User: Which surface of the target, a bacterial shikimate kinase, does this 82-residue minibinder cover?

Target: MNYYLIGMMGSGKTTIGNLLSKELDHNFFDIDQIIEKNYKTTISNFFEIYGEKKFRDSESSMLKKLNGGIISCGGGIILNNDNISFMKDNGICILLKASTKTLKSRLNGNNSRPLLKQYKDKTKIDKIWKERREKYLYAADYKFNTDQKTPVQIASKIIETIFL

Starting binder: MELTPRLRAIFKILYKKLREFFDEYRKQGYLYHEAFFKAFQEVLALVETGDPSIGLSPYLVDDEVMDDYAEWVTEVMKELEK

In silico complex, binder last:
């Protein structure tokens, strides 16, 4: 059974995914981390060296190869409509929601994270959300708000709602 | 989602406009979800530019209203797809 975690960068997908994996004794996969490992580079450098199209193709390819577990997906996974159809046909999509205010706050407190370069402009966070919100909402089978909640609280609610 | 009478009236107007775009994109051969995403962005563009064809004051439809609308209309469209 595949459980896809989707949402904006900073929504807690990897942290919450690891907690779910531990509590449920499920495999954990992070698509962005696998791509980084396979190419021995960061996502930011991947975009510079190979371009966005290559990244999106690698992302879709990895999505289709992973089977059986908790799968943390990149923020742009839903930009490809075939990925949305694939996830809906092959598992349960779980949207981790964070308000743009919360995401902006998390970015202000974290100047040393290279993966946040694409969200450096706070007005760009609002624009990215407006461009993607209907896709996240359409893809989601379940939605969980992460504002003002700990990763443990969110993981517990996910387990209670989906797994019990 | 519980809607106030005001939000219900606003959403009805936005939904009518969304259906106009959606039906046209479906006629052009776009898949259900593709037509929905395109139609939603058309409505958002009309709201953000204050286009008079939407029939709403830009002061009545802020980002919070549009976020609530996105959640409401997505559920409507997912139910209709079934």
């Amino acid at each position: 059974m595949n459980y896809y975690l989707i949402g904006m960068m900073g929504s807690g997908k990897t942290t919450i995914g690891n907690l779910l994996s531990k509590e449920l004794d499920h495999n954990f996969f992070d698509i962005d981390q696998i791509i980084e490992k396979n190419y021995k580079t960061t996502i930011s450098n991947f975009f510079e060296i190979y371009g966005e199209k290559k990244f999106r193709d690698s992302e879709s390819s990895m999505l289709k190869k992973l089977n059986g577990g908790i799968i943390s997906c990149g923020g742009g996974i839903i930009l490809n409509n075939d990925n949305i159809s694939f996830m809906k046909d092959n598992g349960i999509c779980i949207l981790l929601k964070a308000s743009t205010k919360t995401l902006k706050s998390r970015l202000n407190g974290n100047n040393s994270r290279p993966l946040l370069k694409q969200y450096k402009d706070k007005t760009k966070i609002d624009k990215i959300w407006k461009e993607r919100r209907e896709k996240y909402l359409y893809a989601a089978d379940y939605k969980f708000n992460t504002d003002q909640k700990t990763p443990v609280q969110i993981a517990s609610k996910i387990i209670e709602t989906i797994f019990l | 989602m519980e809607l106030t009478p005001r939000l219900r009236a606003i959403f009805k107007i936005l939904y009518k406009k969304l259906r106009e775009f959606f039906d046209e994109y479906r006629k052009q051969g776009y898949l259900y979800h593709e037509a929905f995403f395109k139609a939603f962005q058309e409505v958002l563009a009309l709201v953000e530019t204050g286009d008079p064809s939407i029939g709403l004051s830009p002061y009545l439809v802020d980002d919070e209203v549009m976020d609530d609308y996105a959640e409401w209309v997505t559920e409507v469209m997912k139910e209709l797809e079934k």

Model: Helices 2 and 3 of the binder cover a mostly helical patch: the target's W129 through Y138, with N81, I84, K97 and K143 nearby. Every structure and binding effect here comes from computation, with nothing measured.

User: The binder's F36 rests against target E134, and L44 only grazes target K130 and R133, both from helix 2. In which direction do F36Y and L44Q push predicted binding?

Model: Sharply upward, making this mutant the best design so far. Y36 still rests on E134, while Q44 hydrogen-bonds to R133 and the K130 backbone. An amide probably suits this polar spot better than leucine, though the replacements share the credit.

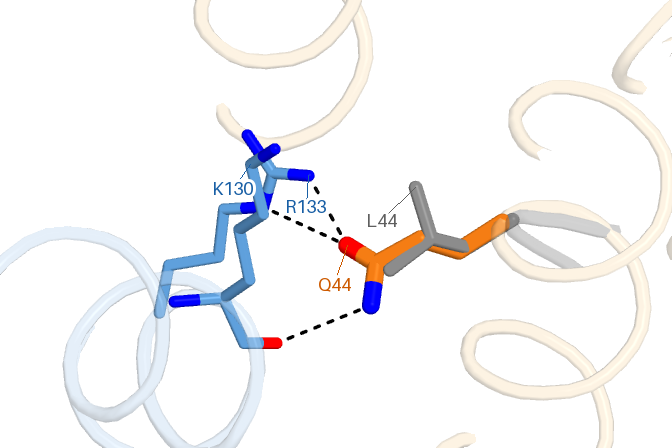
L44Q beside target K130 and R133, with the old side chain gray, the new one orange and target residues blue. Each close-up shows one of several predicted models, with close polar atoms joined by dashes; some don't hold up in repeat predictions, and the text doesn't count them.

User: In helix 3, A70 packs against target R133. K78 lies on target Y138 and hydrogen-bonds to the nearby backbone, close to the like-charged target K88. Would ordering A70K with K78E give me a better binder?

Model: No, a much worse one is predicted, with no reliable binding pose. Lysine may crowd and repel R133, and glutamate cannot donate the backbone hydrogen bonds.

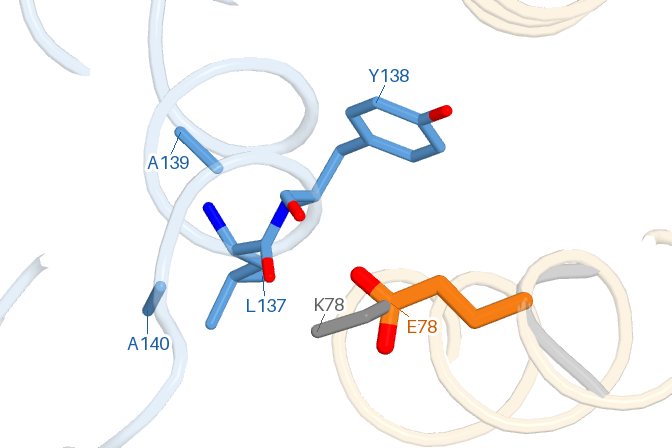
K78E, overlaid on the earlier design's pose, with target L137 through A140.

User: F37 contacts target N81, I84, E134, K135 and Y138. The binder's E81, ending helix 3, packs and hydrogen-bonds with Y138. Choose a label for F37I with E81D: beneficial, detrimental or neutral.

Model: Strongly detrimental, as modelled. D81 keeps the hydrogen bond without the packing, and I37 reaches only K135. Isoleucine seems too small to replace the ring.

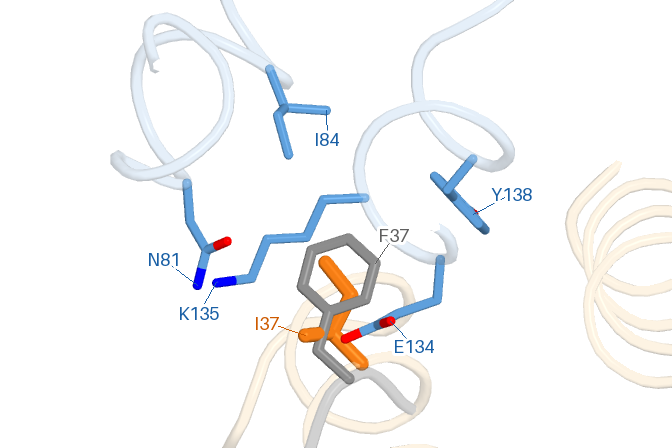
F37I among target N81, I84, E134, K135 and Y138.

User: R8, in helix 1, has no lasting target contact, and H33, in helix 2, touches target N81 and Y138. Which way do R8E and H33V move binding?

Model: Upward in the prediction, so both join the best design so far. V33 keeps only the Y138 contact, E8 makes none, and the binder's E34 stops packing on N81. These contacts don't explain the gain.

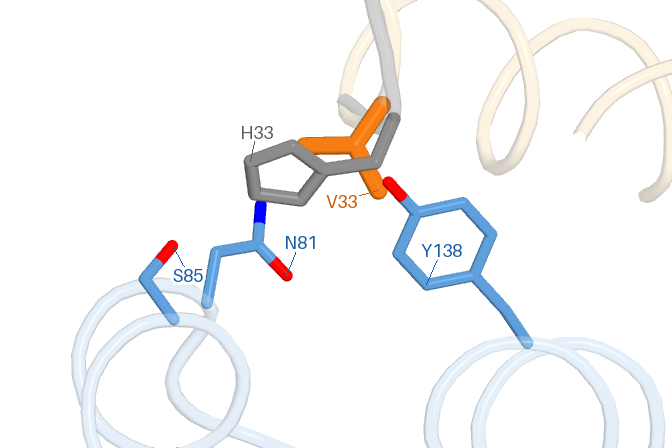
H33V near target N81, S85 and Y138.

User: Q41 hydrogen-bonds to target E134 and the K130 backbone. E71, in helix 3, forms salt bridges with target K97 and K143 and touches L137. Is Q41M with E71F worth ordering?

Model: No, it is expected to bind worse. M41 hardly reaches the target, F71 merely leans on K143, and the binder's E48 loses its salt bridge to K130. Nonpolar side chains apparently cannot make up for the lost polar links.

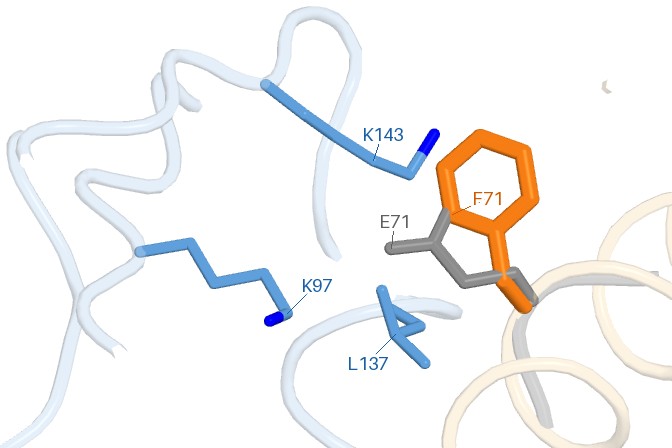
E71F with target K97, L137 and K143.

User: F40 lies against target R133 and E134, and D63, in helix 3, pairs with target K130. How would you label F40Y with D63E?

Model: Neutral by prediction, so neither is kept. Y40 hydrogen-bonds to R133 and stays on E134, while E63 bridges both K130 and R133. Ring and charge survive, and the added bonds may only repay the cost of displacing water.

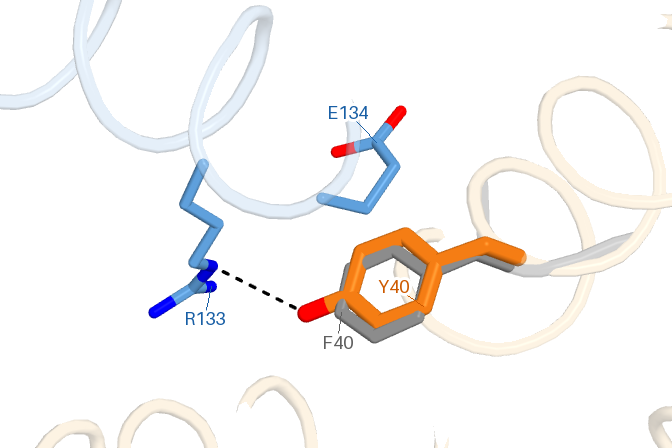
F40Y against target R133 and E134.

User: D67, in helix 3, hydrogen-bonds to target W129 and forms a salt bridge with R133. Where does D67Y take binding when F40L replaces the ring on R133 and E134?

Model: Steeply downward, computationally. Y67 only packs on W129, L40 only on E134, and the binder's Q41 loses its hydrogen bonds. Letting go of R133 at both positions is a plausible cause.

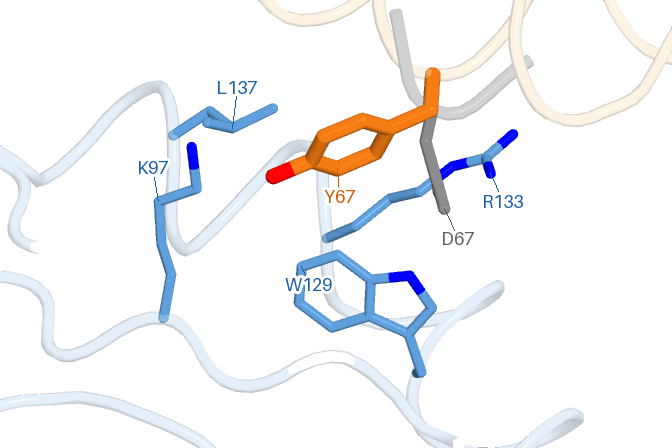
D67Y with target K97, W129, R133 and L137.

User: The binder's K78 and E81 both hold target Y138, and K78 also bonds to the A140 backbone. Would K78H with E81L give me a better binder?

Model: No, a worse one is predicted. H78 retains Y138 but misses A140, and L81 scarcely meets Y138. The lost hydrogen bonds probably outweigh any relief from removing a positive charge near target K88.

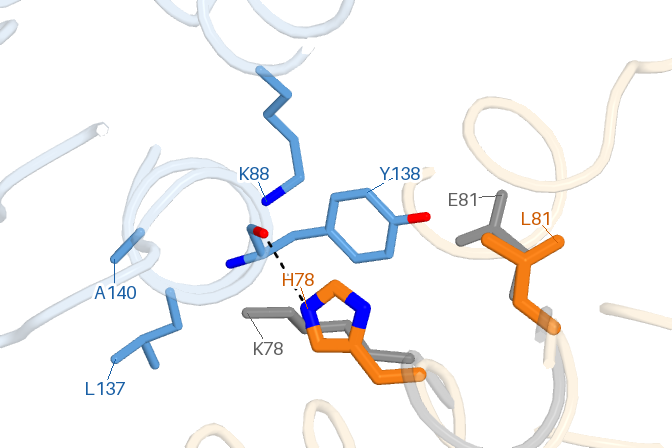
K78H and E81L near target K88, L137, Y138 and A140.

User: V33 touches target Y138, and F40 still covers R133 and E134. Which label fits V33A with F40Y?

Model: Neutral, as computed, and neither is carried forward. A33 still reaches Y138, and Y40 again hydrogen-bonds to R133. Position 33 seems to need little bulk, and position 40 appears to accept either ring.

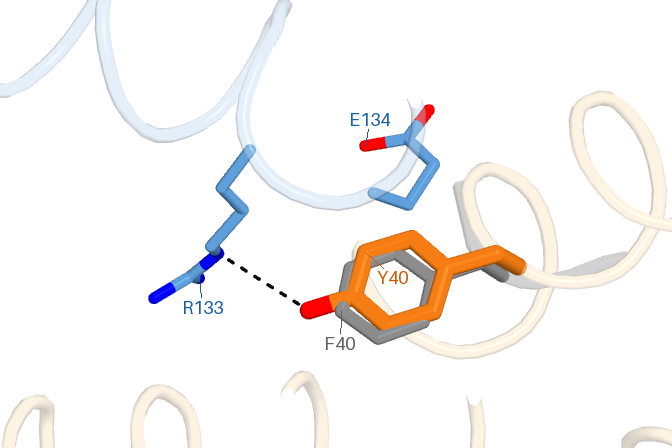
F40Y alongside target R133 and E134.

User: E48, in helix 2, pairs with target K130, as E71 does with K97 and K143. In which direction do E48H and E71V push binding?

Model: Downward, in the model. H48 makes no stable contact, and V71 touches only target L137. These lysines likely favor acidic partners.

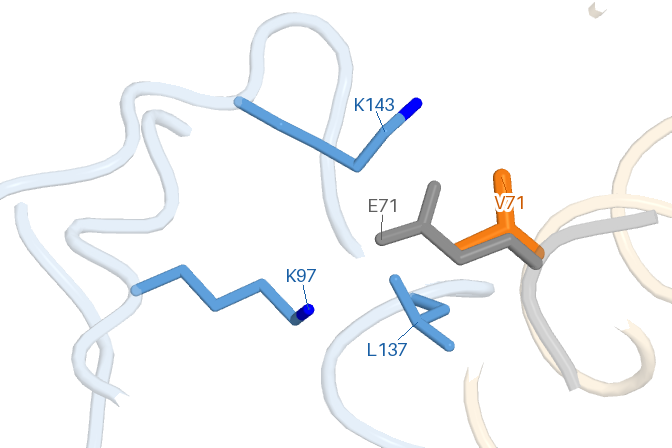
E71V beside target K97, L137 and K143.

User: The binder's E34, in helix 2, brushes target N81, while its E81 bonds to target Y138. Should I order E34R with E81R?

Model: No, predicted binding is far worse, and no trustworthy pose emerges. Swapping acids for arginines may repel this lysine-rich surface, but there are no contacts to confirm that.

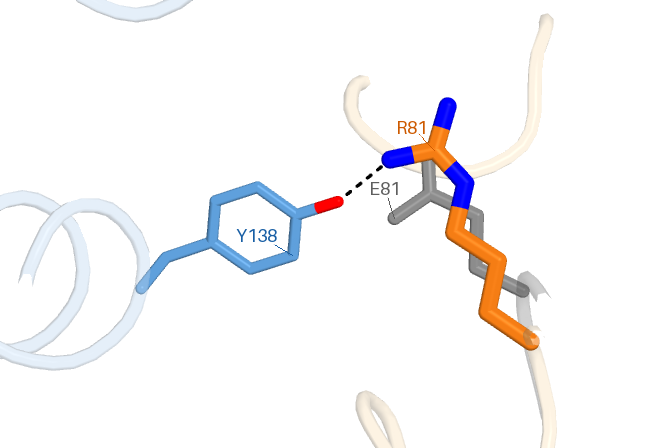
E81R next to target Y138.

User: D63 pairs with target K130, and E71 with K97 and K143. Are D63W and E71Y beneficial, detrimental or neutral together?

Model: Detrimental, by prediction. W63 spreads across target T100, D126, W129 and K130, and Y71 across K97, L137 and K143. Broader packing seemingly doesn't compensate for the lost salt bridges.

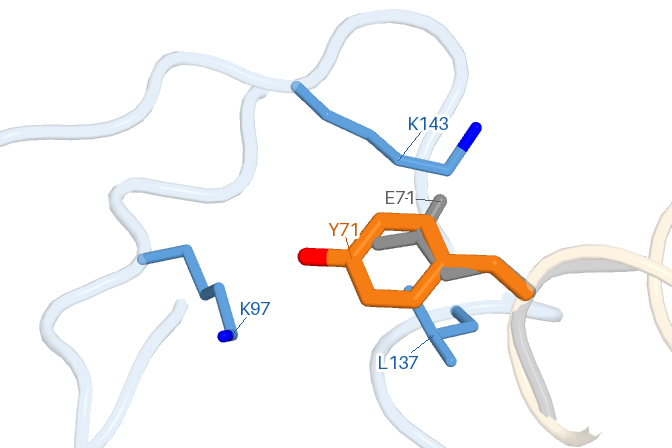
E71Y among target K97, L137 and K143.

User: F37 spans from target N81 to Y138, and F40 covers R133 and E134. Which way do F37I and F40M send binding?

Model: Downward, as modelled. I37 retains only E134 and K135, and M40 only E134. The binder's Q41 and Q44 also lose hydrogen bonds, suggesting that the rings help seat helix 2.

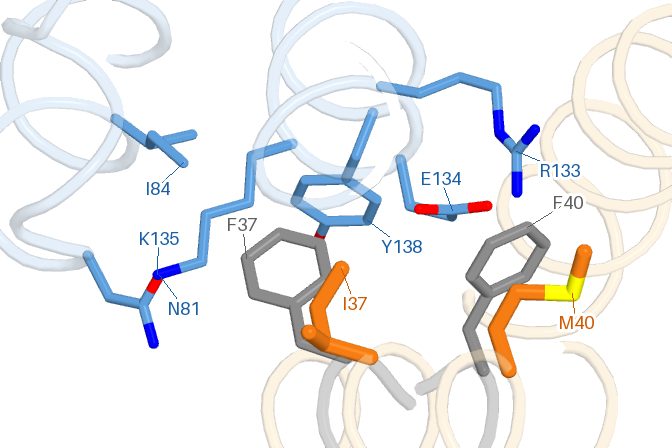
F37I and F40M with target N81, I84, R133, E134, K135 and Y138.

User: M66, in helix 3, just skims target R133, which F40 packs against along with E134. Would F40D with M66Y improve on what I have?

Model: No, it is expected to be much worse. Y66 does pack on R133, but D40 sits close to the negative E134. Repulsion and the missing ring probably dominate.

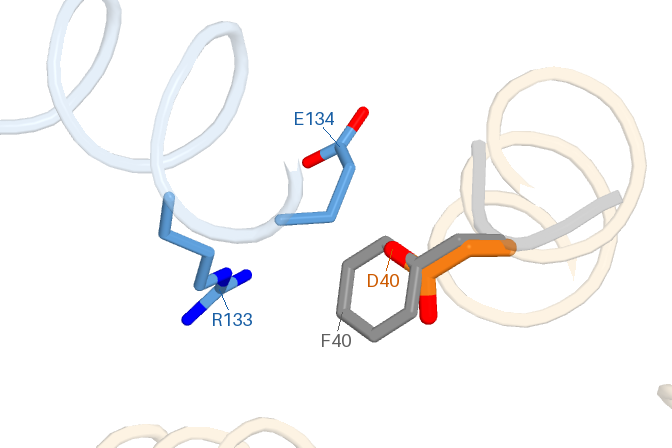
F40D near target R133 and E134.

User: D67 binds target W129 and R133, and T74, also in helix 3, nestles against L137 and Y138. What label goes to D67V with T74Y?

Model: Strongly detrimental in the prediction, which finds no dependable pose. Valine cannot make aspartate's polar bonds, and tyrosine may be too bulky for threonine's place.

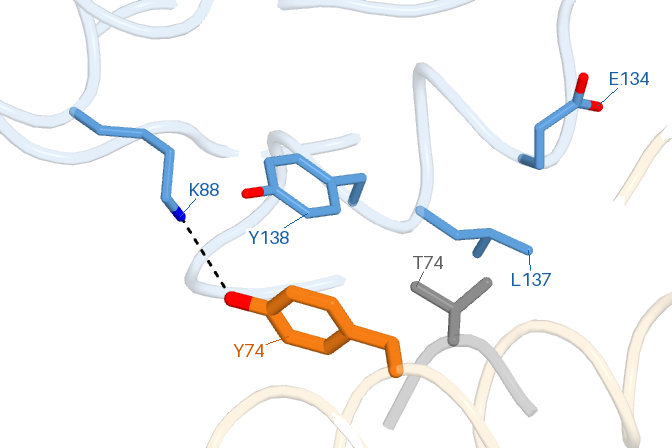
T74Y with target K88, E134, L137 and Y138.

User: E34 grazes target N81, and F37 sits among N81, I84, E134, K135 and Y138. Where does binding go with E34S and F37K?

Model: Far downward, as computed, with the pose left uncertain. Lysine lacks the broad ring and would bring positive charge near K135, so I suspect it more than the serine.

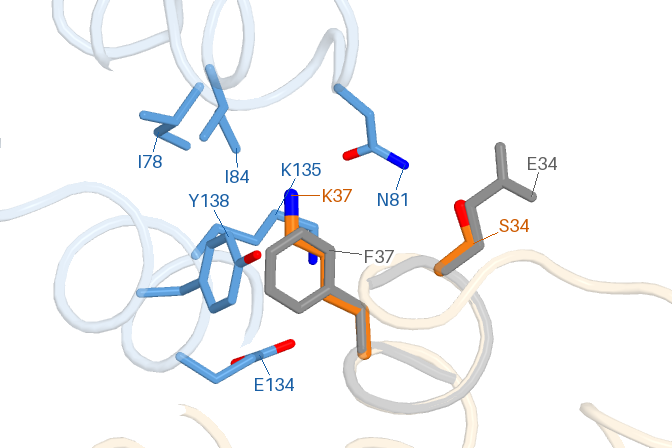
F37K and E34S, overlaid on the earlier pose, with target I78, N81, I84, E134, K135 and Y138.

User: At those same positions, with the same original contacts, would E34M with F37P give me a better binder?

Model: No, a far worse one is predicted, again without a credible pose. Proline removes the ring and may distort helix 2; methionine's share is unknown.

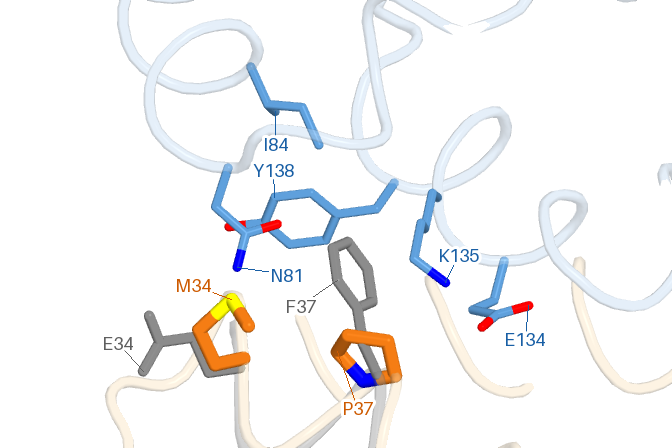
F37P and E34M, overlaid on the earlier pose, with target N81, I84, E134, K135 and Y138.

User: E34 lightly touches target N81, and Y36 rests on target E134. Choose a label for E34D with Y36R.

Model: Strongly detrimental, as modelled. D34 hydrogen-bonds to N81, and R36 pairs with E134 and touches Y138. However, the binder's Q41 loses its hydrogen bonds and F40 slips off R133, so the new bonds may come at their neighbors' expense.

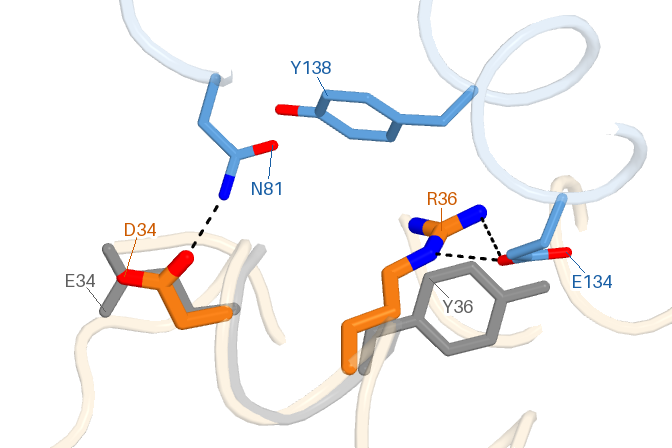
Y36R and E34D with target N81, E134 and Y138.

User: Which design comes out best overall?

Model: The one carrying R8E, H33V, F36Y and L44Q. It has a confidently modelled interface and is predicted to bind far better than the start.

Final binder: MELTPRLEAIFKILYKKLREFFDEYRKQGYLYVEAYFKAFQEVQALVETGDPSIGLSPYLVDDEVMDDYAEWVTEVMKELEK

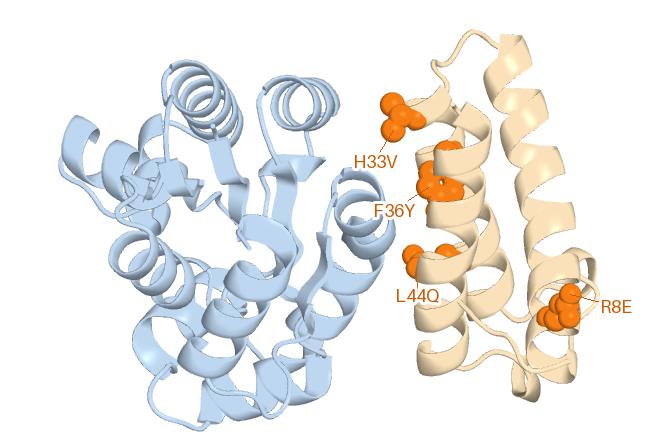
The final complex, with the target pale blue, the binder pale orange and changed side chains as orange spheres.

User: What does this target want from a binder?

Model: The predictions favor an aromatic center ringed by polar contacts, though paired replacements leave individual contributions uncertain. On binder helix 2, they favor F37 reaching from target I84 to Y138, phenylalanine or tyrosine at 40, Y36 against E134, and valine or alanine at 33. Glutamines at 41 and 44 hydrogen-bond to the target's K130 backbone, E134 and R133.

They also favor binder acids facing the target's positive charges: 48 and 63 at K130, 67 at R133, and 71 at K97 and K143, which E75 also reaches. Along helix 3, small A70 and T74 fit against the target, while K78 and E81 hold target Y138.

They disfavor losing the rings at 37 or 40, trading those acids for hydrophobic bulk, and adding positive charge to the binding face. Extra contacts alone do not ensure better predicted binding.